Target, a diguanylate cyclase from Pseudoalteromonas: MDNYDKILVSSNLIRRHASMKVDYSAPVQVFMWQVLQDSLETLDVSRISVWLLNSDPEKSILECVANTDWGVNDIPKDLPYLTKSDYPRYFEAIEFGAPIIADNAHTDHRTIDFTYTYLKTENIKSMLDTIIFSEGSPIGVVCFEQKANFREWNKDEVYFAELIADCCTYRFMAQKQAKLEDKLVNLVFYDDLTGVYNRRYFFDAIERTISLHVRKSLPLAIGFIDFDNFKSINDTYGHQAGDEVLKGFSKIAQTFLRREDLIFRFGGEEFVIVFQGVNVIEAKNALVRLQSGVKTMLINHGNKALNFTFSAGVVELHKKLSIKDVIKQADKLLYKAKKEGKNRVEY

Starting minibinder: SAERKRRRLIAMIVLLFVLAYYLQALRQGKITREEMNRVEERVAAARPSGLDDPAKREAYKARLRELIAEMDGPDGALARRFIEEL

In silico complex, binder last:
């Protein structure tokens, strides 16, 4: 098996595993590196690099975000960059939006300023640069470099390079859109610390949930949870220890809960669980099992194991009760649980 | 040889054209991320090998024709012309 076949086998194995869980949120550099490695061998060029404009419109800086000379784990901490003040003709050519086809990069008007600062030092003779666009505007370049000998870029090679730039464009745009959608979802629906739903989403969702269960004649119960002595944990072990307790509870609760059950962080140490399709007795039993799991759970902070308990009140939702009345009833049950010894579920 | 390099270049042009086509469809909301993942798997499985052997080359061209079968209009027509150049 020659080296090319070994590279393809390795690339296929890596891509096959990644494609089962392809993560469009992966860093842009990782995606572009994979595409460029495939292209490097196809064109038989010395080096391929990708440069993106800084998002600050007052700064005209191109940053190198991918280079075929870099290993996946060897990406520089401080990215190489180019400024418009140093290379105005190159930046003007990019803004024009046509490929820069420099068979002789040392003398081409668009690349000549690189000759003594870069091209001769790196033994680069020819360049082919294709434009990365976002919504019709240039946002970067893919730079193909030939060392040692001059070469002429034929039409098929230019077309190939333009397709690479197109793939980078569309992949980058899809990744940006996915990240923005994820940020919006997290901001609207989820608690930053614990990853469960936030208080706002509870109030947005609960009316629809009640209406559905009333229409289908299905039981619905809500458990209101408050940690016992949580201030003492923070006072004794610090705020980060309290945060680890909140995260630990959230993880174990999600393990105990069914797919149809919903968990919300309602306040600093308060959680709410919506039990769909069960009555108040079934919900109480589920919370008692969760209490037992929490009591045996070990949460480590430094070299110390943290233990905690919670008290809960469970209310069955009926069409005659408003959510305001449900919360008021839950507060009474929760107060009773705390007064009667904590670490208990009232219903 | 020059002919081997030309065939590999054309094959990779077809694969990149498929990627660009479906990445644009993803951006336009016409396909899901899961559908794009399957396209990427099919493209990775279609990397060229054995194009010097006429029988393997014809089998490879058949795989490329299947890969582009759902690409309609001018884009599909262009991809088919590249396949015939192999």
């Amino acid at each position: 098996m020659d080296n090319y076949d070994k590279i393809l086998v390795s690339s296929n194995l890596i891509r096959r595993h990644a494609s089962m869980k392809v993560d469009y949120s992966a860093p842009v550099q990782v995606f572009m590196w994979q595409v460029l490695q495939d292209s490097l061998e196809t064109l038989d060029v010395s080096r391929i690099s990708v440069w993106l404009l800084n998002s600050d419109p007052e700064k005209s800086i191109l940053e190198c975000v991918a280079n075929t000379d870099w290993g996946v784990n060897d990406i520089p901490k401080d990215l190489p960059y180019l400024t418009k003040s140093d290379y105005p003709r190159y930046f003007e050519a990019i803004e024009f939006g046509a490929p820069i086809i420099a068979d002789n990069a040392h003398t081409d008007h668009r690349t000549i300023d690189f000759t003594y600062t870069y091209l001769k030092t790196e033994n680069i003779k020819s360049m082919l640069d294709t434009i990365i666009f976002s919504e019709g505007s240039p946002i970067g370049v893919v730079c193909f470099e030939q060392k040692a000998n001059f070469r002429e870029w034929n039409k098929d090679e230019v077309y190939f390079a333009e397709l690479i730039a197109d793939c980078c464009t569309y992949r980058f745009m899809a990744q940006k859109q996915a990240k923005l959608e994820d940020k919006l979802v997290n901001l609207v629906f989820y608690d930053d610390l614990t990853g469960v739903y936030n208080r706002r989403y509870f109030f947005d969702a609960i009316e629809r949930t009640i209406s559905l269960h009333v229409r289908k004649s299905l039981p619905l119960a809500i458990g209101f949870i408050d940690f016992d002595n949580f201030k003492s944990i923070n006072d004794t072990y610090g705020h980060q220890a309290g945060d680890e307790v909140l995260k630990g509870f959230s993880k174990i609760a999600q393990t105990f809960l069914r797919r149809e059950d919903l968990i919300f962080r309602f306040g600093g140490e308060e959680f709410v669980i919506v039990f769909q399709g069960v009555n108040v007795i079934e919900a109480k039993n589920a919370l008692v099992r969760l209490q037992s799991g929490v009591k045996t759970m070990l949460i480590n902070h430094g070299n110390k194991a943290l233990n905690f308990t919670f008290s809960a009140g469970v209310v069955e939702l009926h069409k005659k009760l408003s959510i305001k009345d449900v919360i008021k009833q839950a507060d009474k049950l929760l107060y009773k649980a705390k007064k009667e010894g904590k670490n208990r579920v009232e219903y | 040889s020059a002919e081997r390099k030309r065939r590999r270049l054309i094959a990779m042009i077809v694969l990149l054209f498929v990627l660009a086509y479906y990445l644009q469809a993803l951006r336009q909301g016409k396909i899901t991320r899961e559908e794009m993942n399957r396209v990427e798997e099919r493209v990775a499985a279609a990397r060229p090998s054995g194009l010097d052997d006429p029988a393997k080359r014809e089998a490879y061209k058949a795989r490329l024709r299947e890969l582009i079968a759902e690409m309609d209009g001018p884009d599909g027509a262009l991809a088919r012309r590249f396949i015939e150049e192999l």

All structures and binding effects were predicted from modelled interfaces, and none was measured.

## Trial 1: Leu9

The Leu9 to Asn variant, set against the starting design, was predicted to be a far weaker binder. Leu9, on the binder's first helix, had packed against target Asp156 and Phe160, and the variant could not be placed reliably. A polar amide was probably a poor substitute for leucine beside an aromatic ring. The starting design remained the current lead.

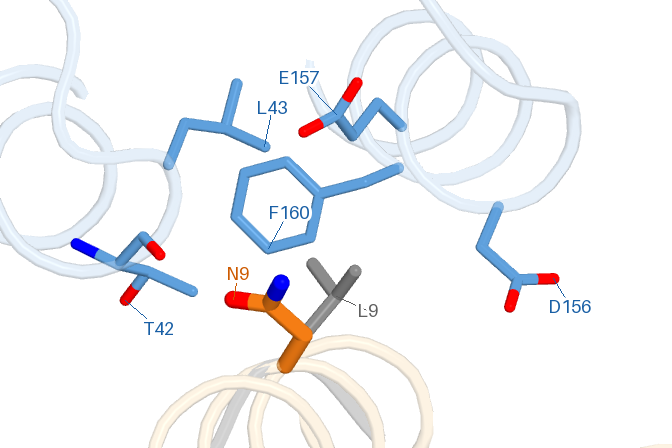
Leu9 (gray) to Asn (orange), overlaid on the earlier pose, with target residues including Asp156 and Phe160 in blue. Each close-up shows one of several predicted models, with close polar atoms joined by dashes; some don't hold up in repeat predictions, and the text doesn't count them.

## Trial 2: Leu23

Calculations indicated that Leu23 to Lys strongly disfavored complex formation. Farther along the first helix, Leu23 had rested on target Cys167 and Tyr170. No dependable bound structure emerged for the variant, but the likely cost was putting a charge where a nonpolar side chain had fitted.

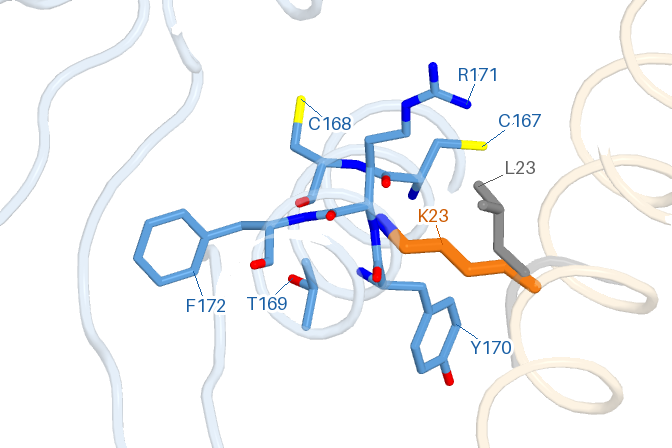
Leu23 to Lys, overlaid on the earlier pose, near target Cys167, Tyr170 and Arg171.

## Trial 3: Glu41

Changing the binder's Glu41 to Pro yielded a design expected to grip the target less firmly than the current lead. This second-helix residue had no consistent partner on the target, and the variant's placement was uncertain, so contacts did not explain the loss. Proline lacks a backbone hydrogen-bond donor and may have disturbed the helix.

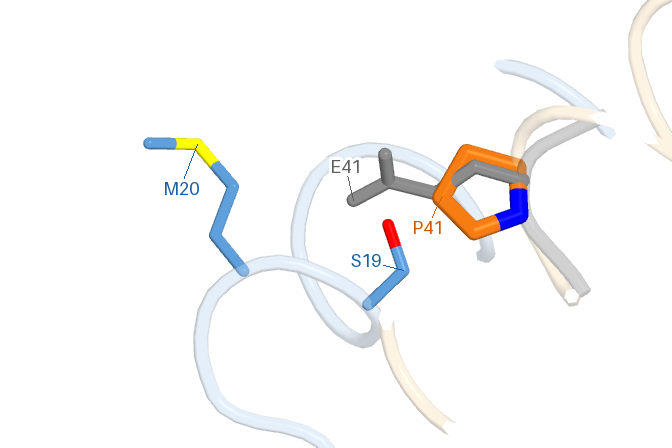
Binder Glu41 to Pro, overlaid on the earlier pose, with target Ser19 and Met20.

## Trial 4: Phe82

Predicted binding after Phe82 to Leu was far worse than that of the current lead. Phe82, on the binder's fourth helix, had lain against target Tyr159. The variant's contacts could not be established; leucine, though also hydrophobic, may have lacked the reach or flat face to preserve that packing.

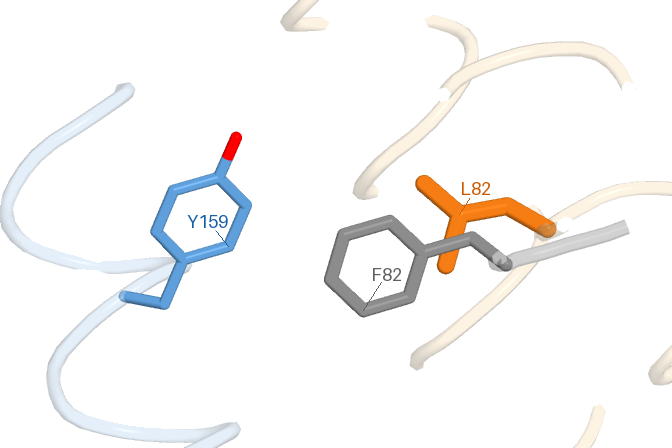
Phe82 to Leu beside target Tyr159.

## Trial 5: Leu23 and Arg47

Given Leu23 to Ala and Arg47 to Ala, the model expected greatly diminished binding. Leu23 had covered target Cys167 and Tyr170, while Arg47, in a binder loop, had formed a salt bridge with target Asp38. Alanine offers little packing surface and no charge. With both changed at once and no trustworthy pose, the loss could not be apportioned.

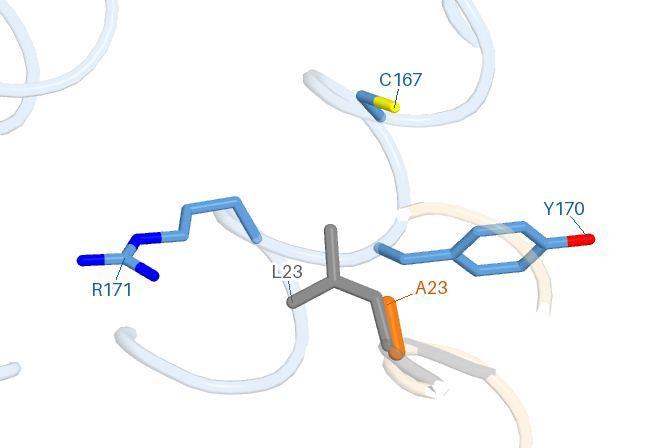
Leu23 to Ala, overlaid on the earlier pose, with target Cys167, Tyr170 and Arg171.

## Trial 6: Ile13 and Gln24

Under Ile13 to His and Gln24 to Tyr, computed binding was far worse. On the first helix, Ile13 had nestled among target Tyr159, Phe160 and Leu163, and Gln24 had touched target Tyr170. The new arrangement was unresolved. Polar histidine may have suited that hydrophobic cluster poorly, or the added tyrosine may have crowded its neighbors; neither was tested alone.

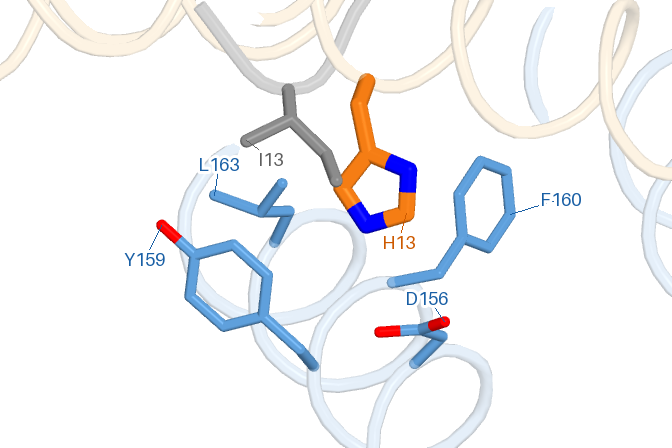
Ile13 to His among target Asp156, Tyr159, Phe160 and Leu163.

## Trial 7: Arg8 and Leu9

The variant combining Arg8 to Tyr and Leu9 to Asn was modelled as a much weaker binder than the current lead. Arg8 had hydrogen-bonded to target Thr42, next to Leu9's packing on target Asp156 and Phe160. No clear binding mode was found. Since Asn9 alone had caused a large loss, this trial said little about tyrosine at position 8.

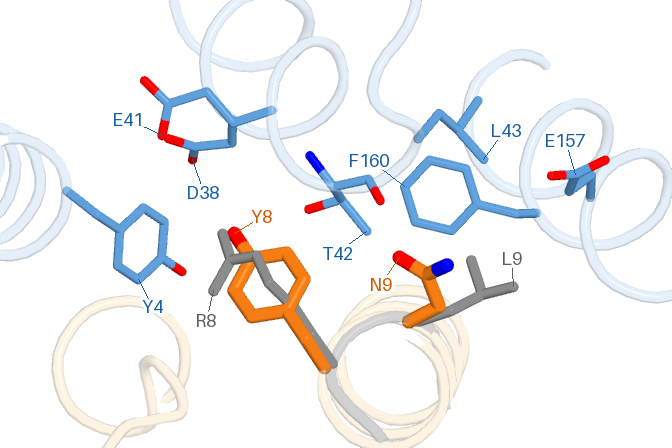
Arg8 to Tyr and Leu9 to Asn, overlaid on the earlier pose, near target Glu41, Thr42 and Phe160.

## Trial 8: Arg8 and Leu23

Calculations indicated that Arg8 to His with Leu23 to Phe disfavored complex formation. The old side chains had engaged target Thr42 and the target's Cys167 and Tyr170, respectively, and the new ones could not be located with confidence. Histidine's shorter reach or phenylalanine's rigid bulk could each have contributed.

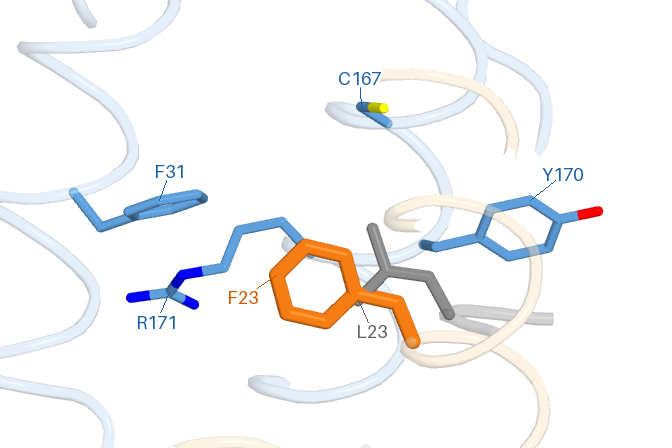
Leu23 to Phe with target Phe31, Cys167, Tyr170 and Arg171.

## Trial 9: Asn37

Asn37 to Ala yielded a binder predicted to hold the target about as firmly as the current lead. Asn37, on the second helix, had made no lasting contact. In a shifted pose, Ala37 met target Val22 and binder Arg8 gained packing on target Thr42. These added contacts brought no evident advantage, and the change was not kept.

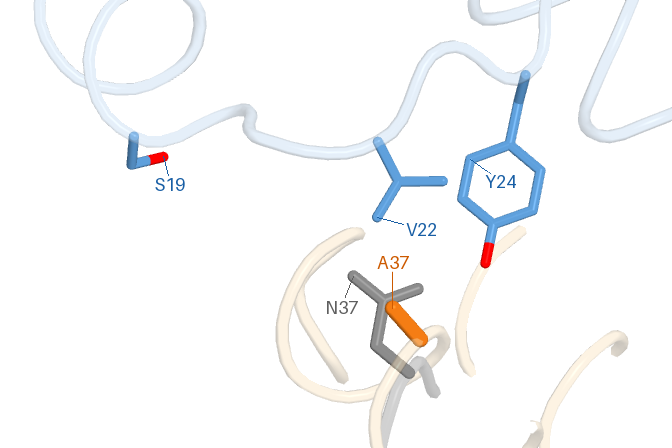
Asn37 to Ala near target Ser19, Val22 and Tyr24.

## Trial 10: Glu40

Modelled binding after Glu40 to Met was worse than that of the current lead. Glu40, on the second helix, had formed a salt bridge with target Arg171. Although the variant's geometry was uncertain, uncharged methionine could not have kept that pairing, which plausibly mattered in this design.

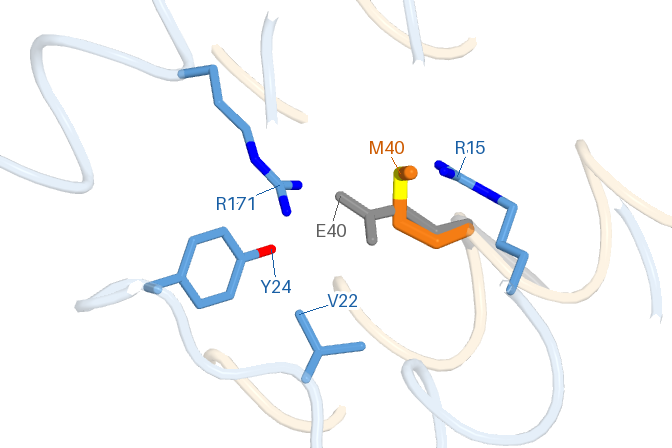
Glu40 to Met, overlaid on the earlier pose, with target Arg15, Val22, Tyr24 and Arg171.

## Trial 11: Glu40

Given Glu40 to Trp, the model expected diminished binding. This change also removed the charge that had paired with target Arg171, and no well-defined complex emerged. Whatever packing the large ring offered apparently did not compensate in this setting.

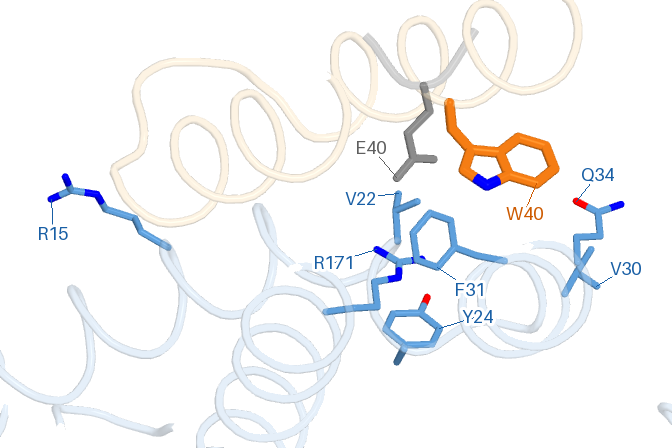
Glu40 to Trp with target residues including Phe31, Gln34 and Arg171.

## Trial 12: Leu19 and Leu23

Under Leu19 to Ala and Leu23 to Met, predicted binding was far worse. Leu19, on the first helix, had only grazed target Cys167, whereas Leu23 had sat against both that residue and target Tyr170. The variant had no reliable placement. Lost bulk at position 19 or a more flexible, unbranched chain at 23 might have loosened the fit.

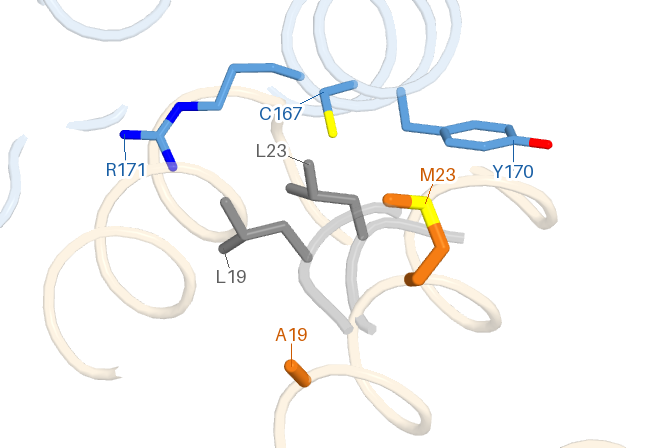
Leu19 to Ala and Leu23 to Met, overlaid on the earlier pose, with target Cys167, Tyr170 and Arg171.

## Trial 13: Ala20

The Ala20 to Arg variant, set against the current lead, was predicted to be a stronger binder. Ala20, on the first helix, had scarcely reached target Asp166, Cys167 and Tyr170. The pose shifted, and Arg20 packed along target Leu163, Asp166 and Tyr170 while forming a salt bridge with Asp166. Its long side chain likely filled unused space and delivered a complementary charge. This variant became the current lead.

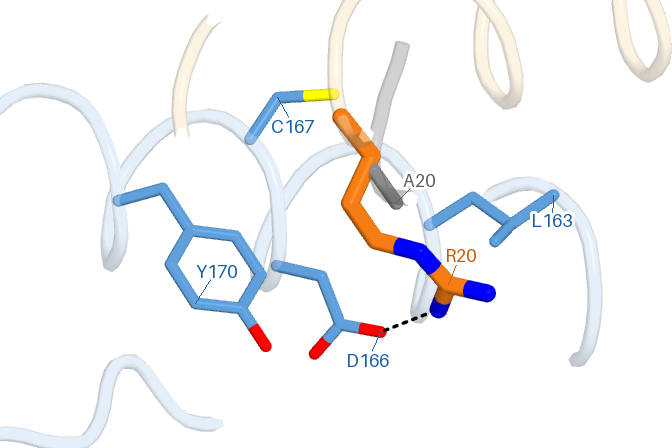
Ala20 to Arg with target Leu163, Asp166, Cys167 and Tyr170.

## Trial 14: Phe82

Calculations indicated that Phe82 to Arg strongly favored complex formation. The side chain exchanged packing on target Tyr159 for a salt bridge with target Asp156. Together with the earlier leucine result, this suggested that the position could work through either aromatic packing or a charge pair, and that leucine supplied neither. The change joined Arg20 in the current lead.

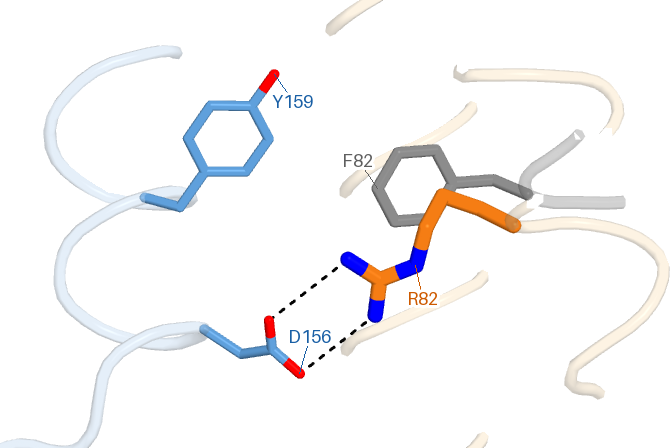
Phe82 to Arg with target Asp156 and Tyr159.

## Trial 15: Arg8 and Arg20

Arg8 to Lys with Arg20 to Lys yielded a binder expected to grip about as firmly as the current lead. Lys8 retained the salt bridge that Arg8 now made with target Glu41, but lost the packing there and the hydrogen bond to target Thr42. Lys20 still paired with target Asp166, leaning on target Tyr170 in place of Leu163, and binder Ile13 gained contact with target Asp156. Positive charge seemed to matter more than which residue supplied it. The arginines were retained.

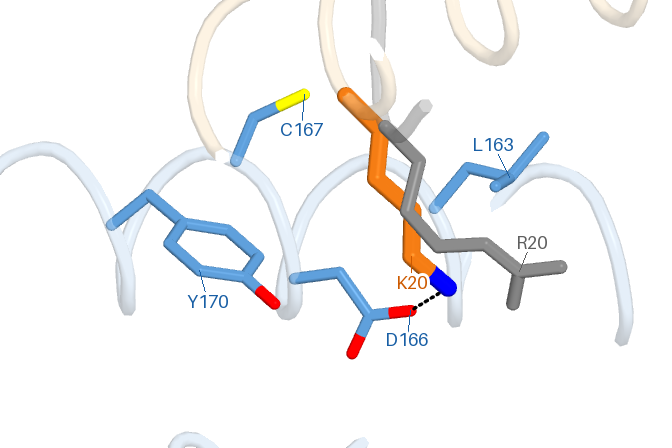
Arg20 to Lys with target Leu163, Asp166, Cys167 and Tyr170.

## Trial 16: Phe17 and Arg27

Computed binding after Phe17 to Leu and Arg27 to Leu, both on the first helix, was better than that of the current lead. Position 17 kept its contact with target Leu163 but gave up target Tyr159, which binder Leu78 now touched. Where Arg27 had packed only on target Tyr170, Leu27 also reached target Met173 and Ala174. The gain may have come from this broader nonpolar coverage, from repacking around Tyr159, or from both. The two changes were carried forward together.

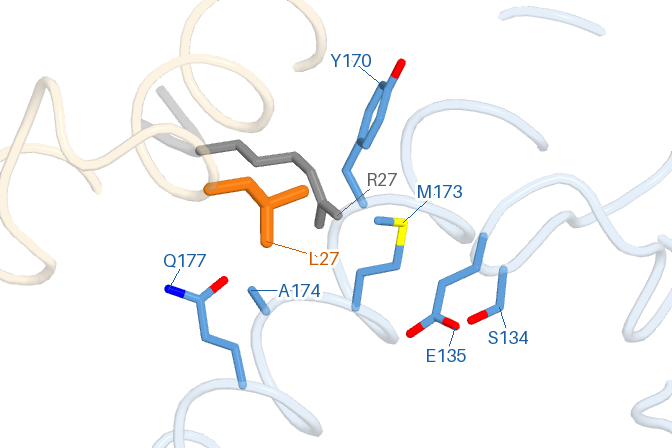
Arg27 to Leu with target residues including Tyr170, Met173 and Ala174.

## Trial 17: Glu40

Given Glu40 to Trp in the current lead, the model expected essentially unaltered binding. Glu40 had touched target Phe31 and paired with target Arg171; Trp40 lost the salt bridge but lay against target Phe31, Gln34 and Val35. The same change had hurt the starting design, so the intervening changes perhaps held the binder where the new packing could compensate. Glu40 was kept.

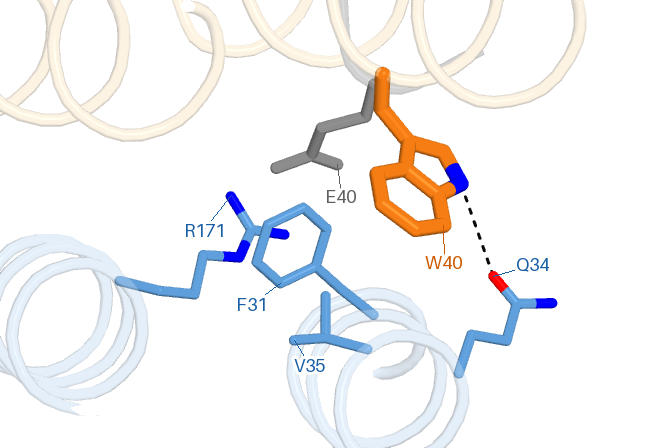
Glu40 to Trp with target Phe31, Gln34, Val35 and Arg171.

## What the predictions favor

The best design came from trial 16 and carried Phe17 to Leu, Ala20 to Arg, Arg27 to Leu and Phe82 to Arg. It was predicted to bind far better than the start, through a confidently modelled interface.

Final sequence: SAERKRRRLIAMIVLLLVLRYYLQALLQGKITREEMNRVEERVAAARPSGLDDPAKREAYKARLRELIAEMDGPDGALARRRIEEL

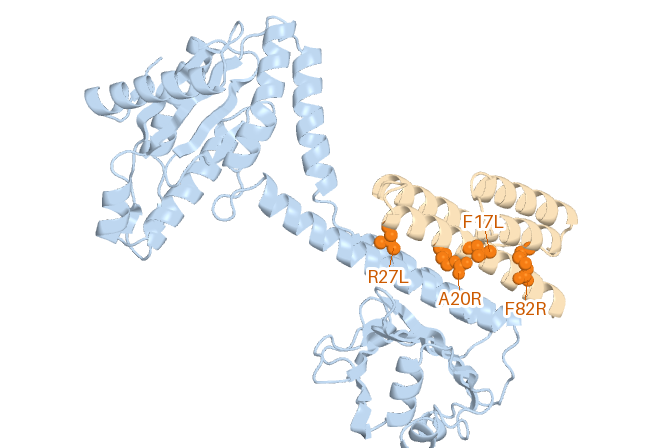
The final complex, with the target pale blue, the binder pale orange and side chains that differ from the start as orange spheres.

The predictions favor a largely aliphatic face on the binder's first helix. Its Leu9, Met12, Ile13, Leu16 and Leu17 covered the target patch around Tyr159, Phe160, Leu163 and Ile164, while its Leu23 and Leu27 extended the packing across target Cys167, Tyr170, Met173 and Ala174. Single changes supported Leu9 and Leu23; the case for the others rested on paired changes or modelled contacts.

Around that face, the predictions favor long, positive side chains opposite the target's acids, most clearly at binder position 82 for Asp156 and position 20 for Asp166. Binder Lys5, Arg8 and Arg47 likewise paired with target Asp44, Glu41 and Asp38, respectively, and lysines at 8 and 20 together served about as well as arginines. Binder position 40 suited glutamate opposite target Arg171, with tryptophan matching it only in the improved design.

The predictions argue against polar or charged replacements such as Asn9 and Lys23 in the binder's packing face, against leucine at position 82, and against proline at position 41, even though that helical site made no steady contact with the target.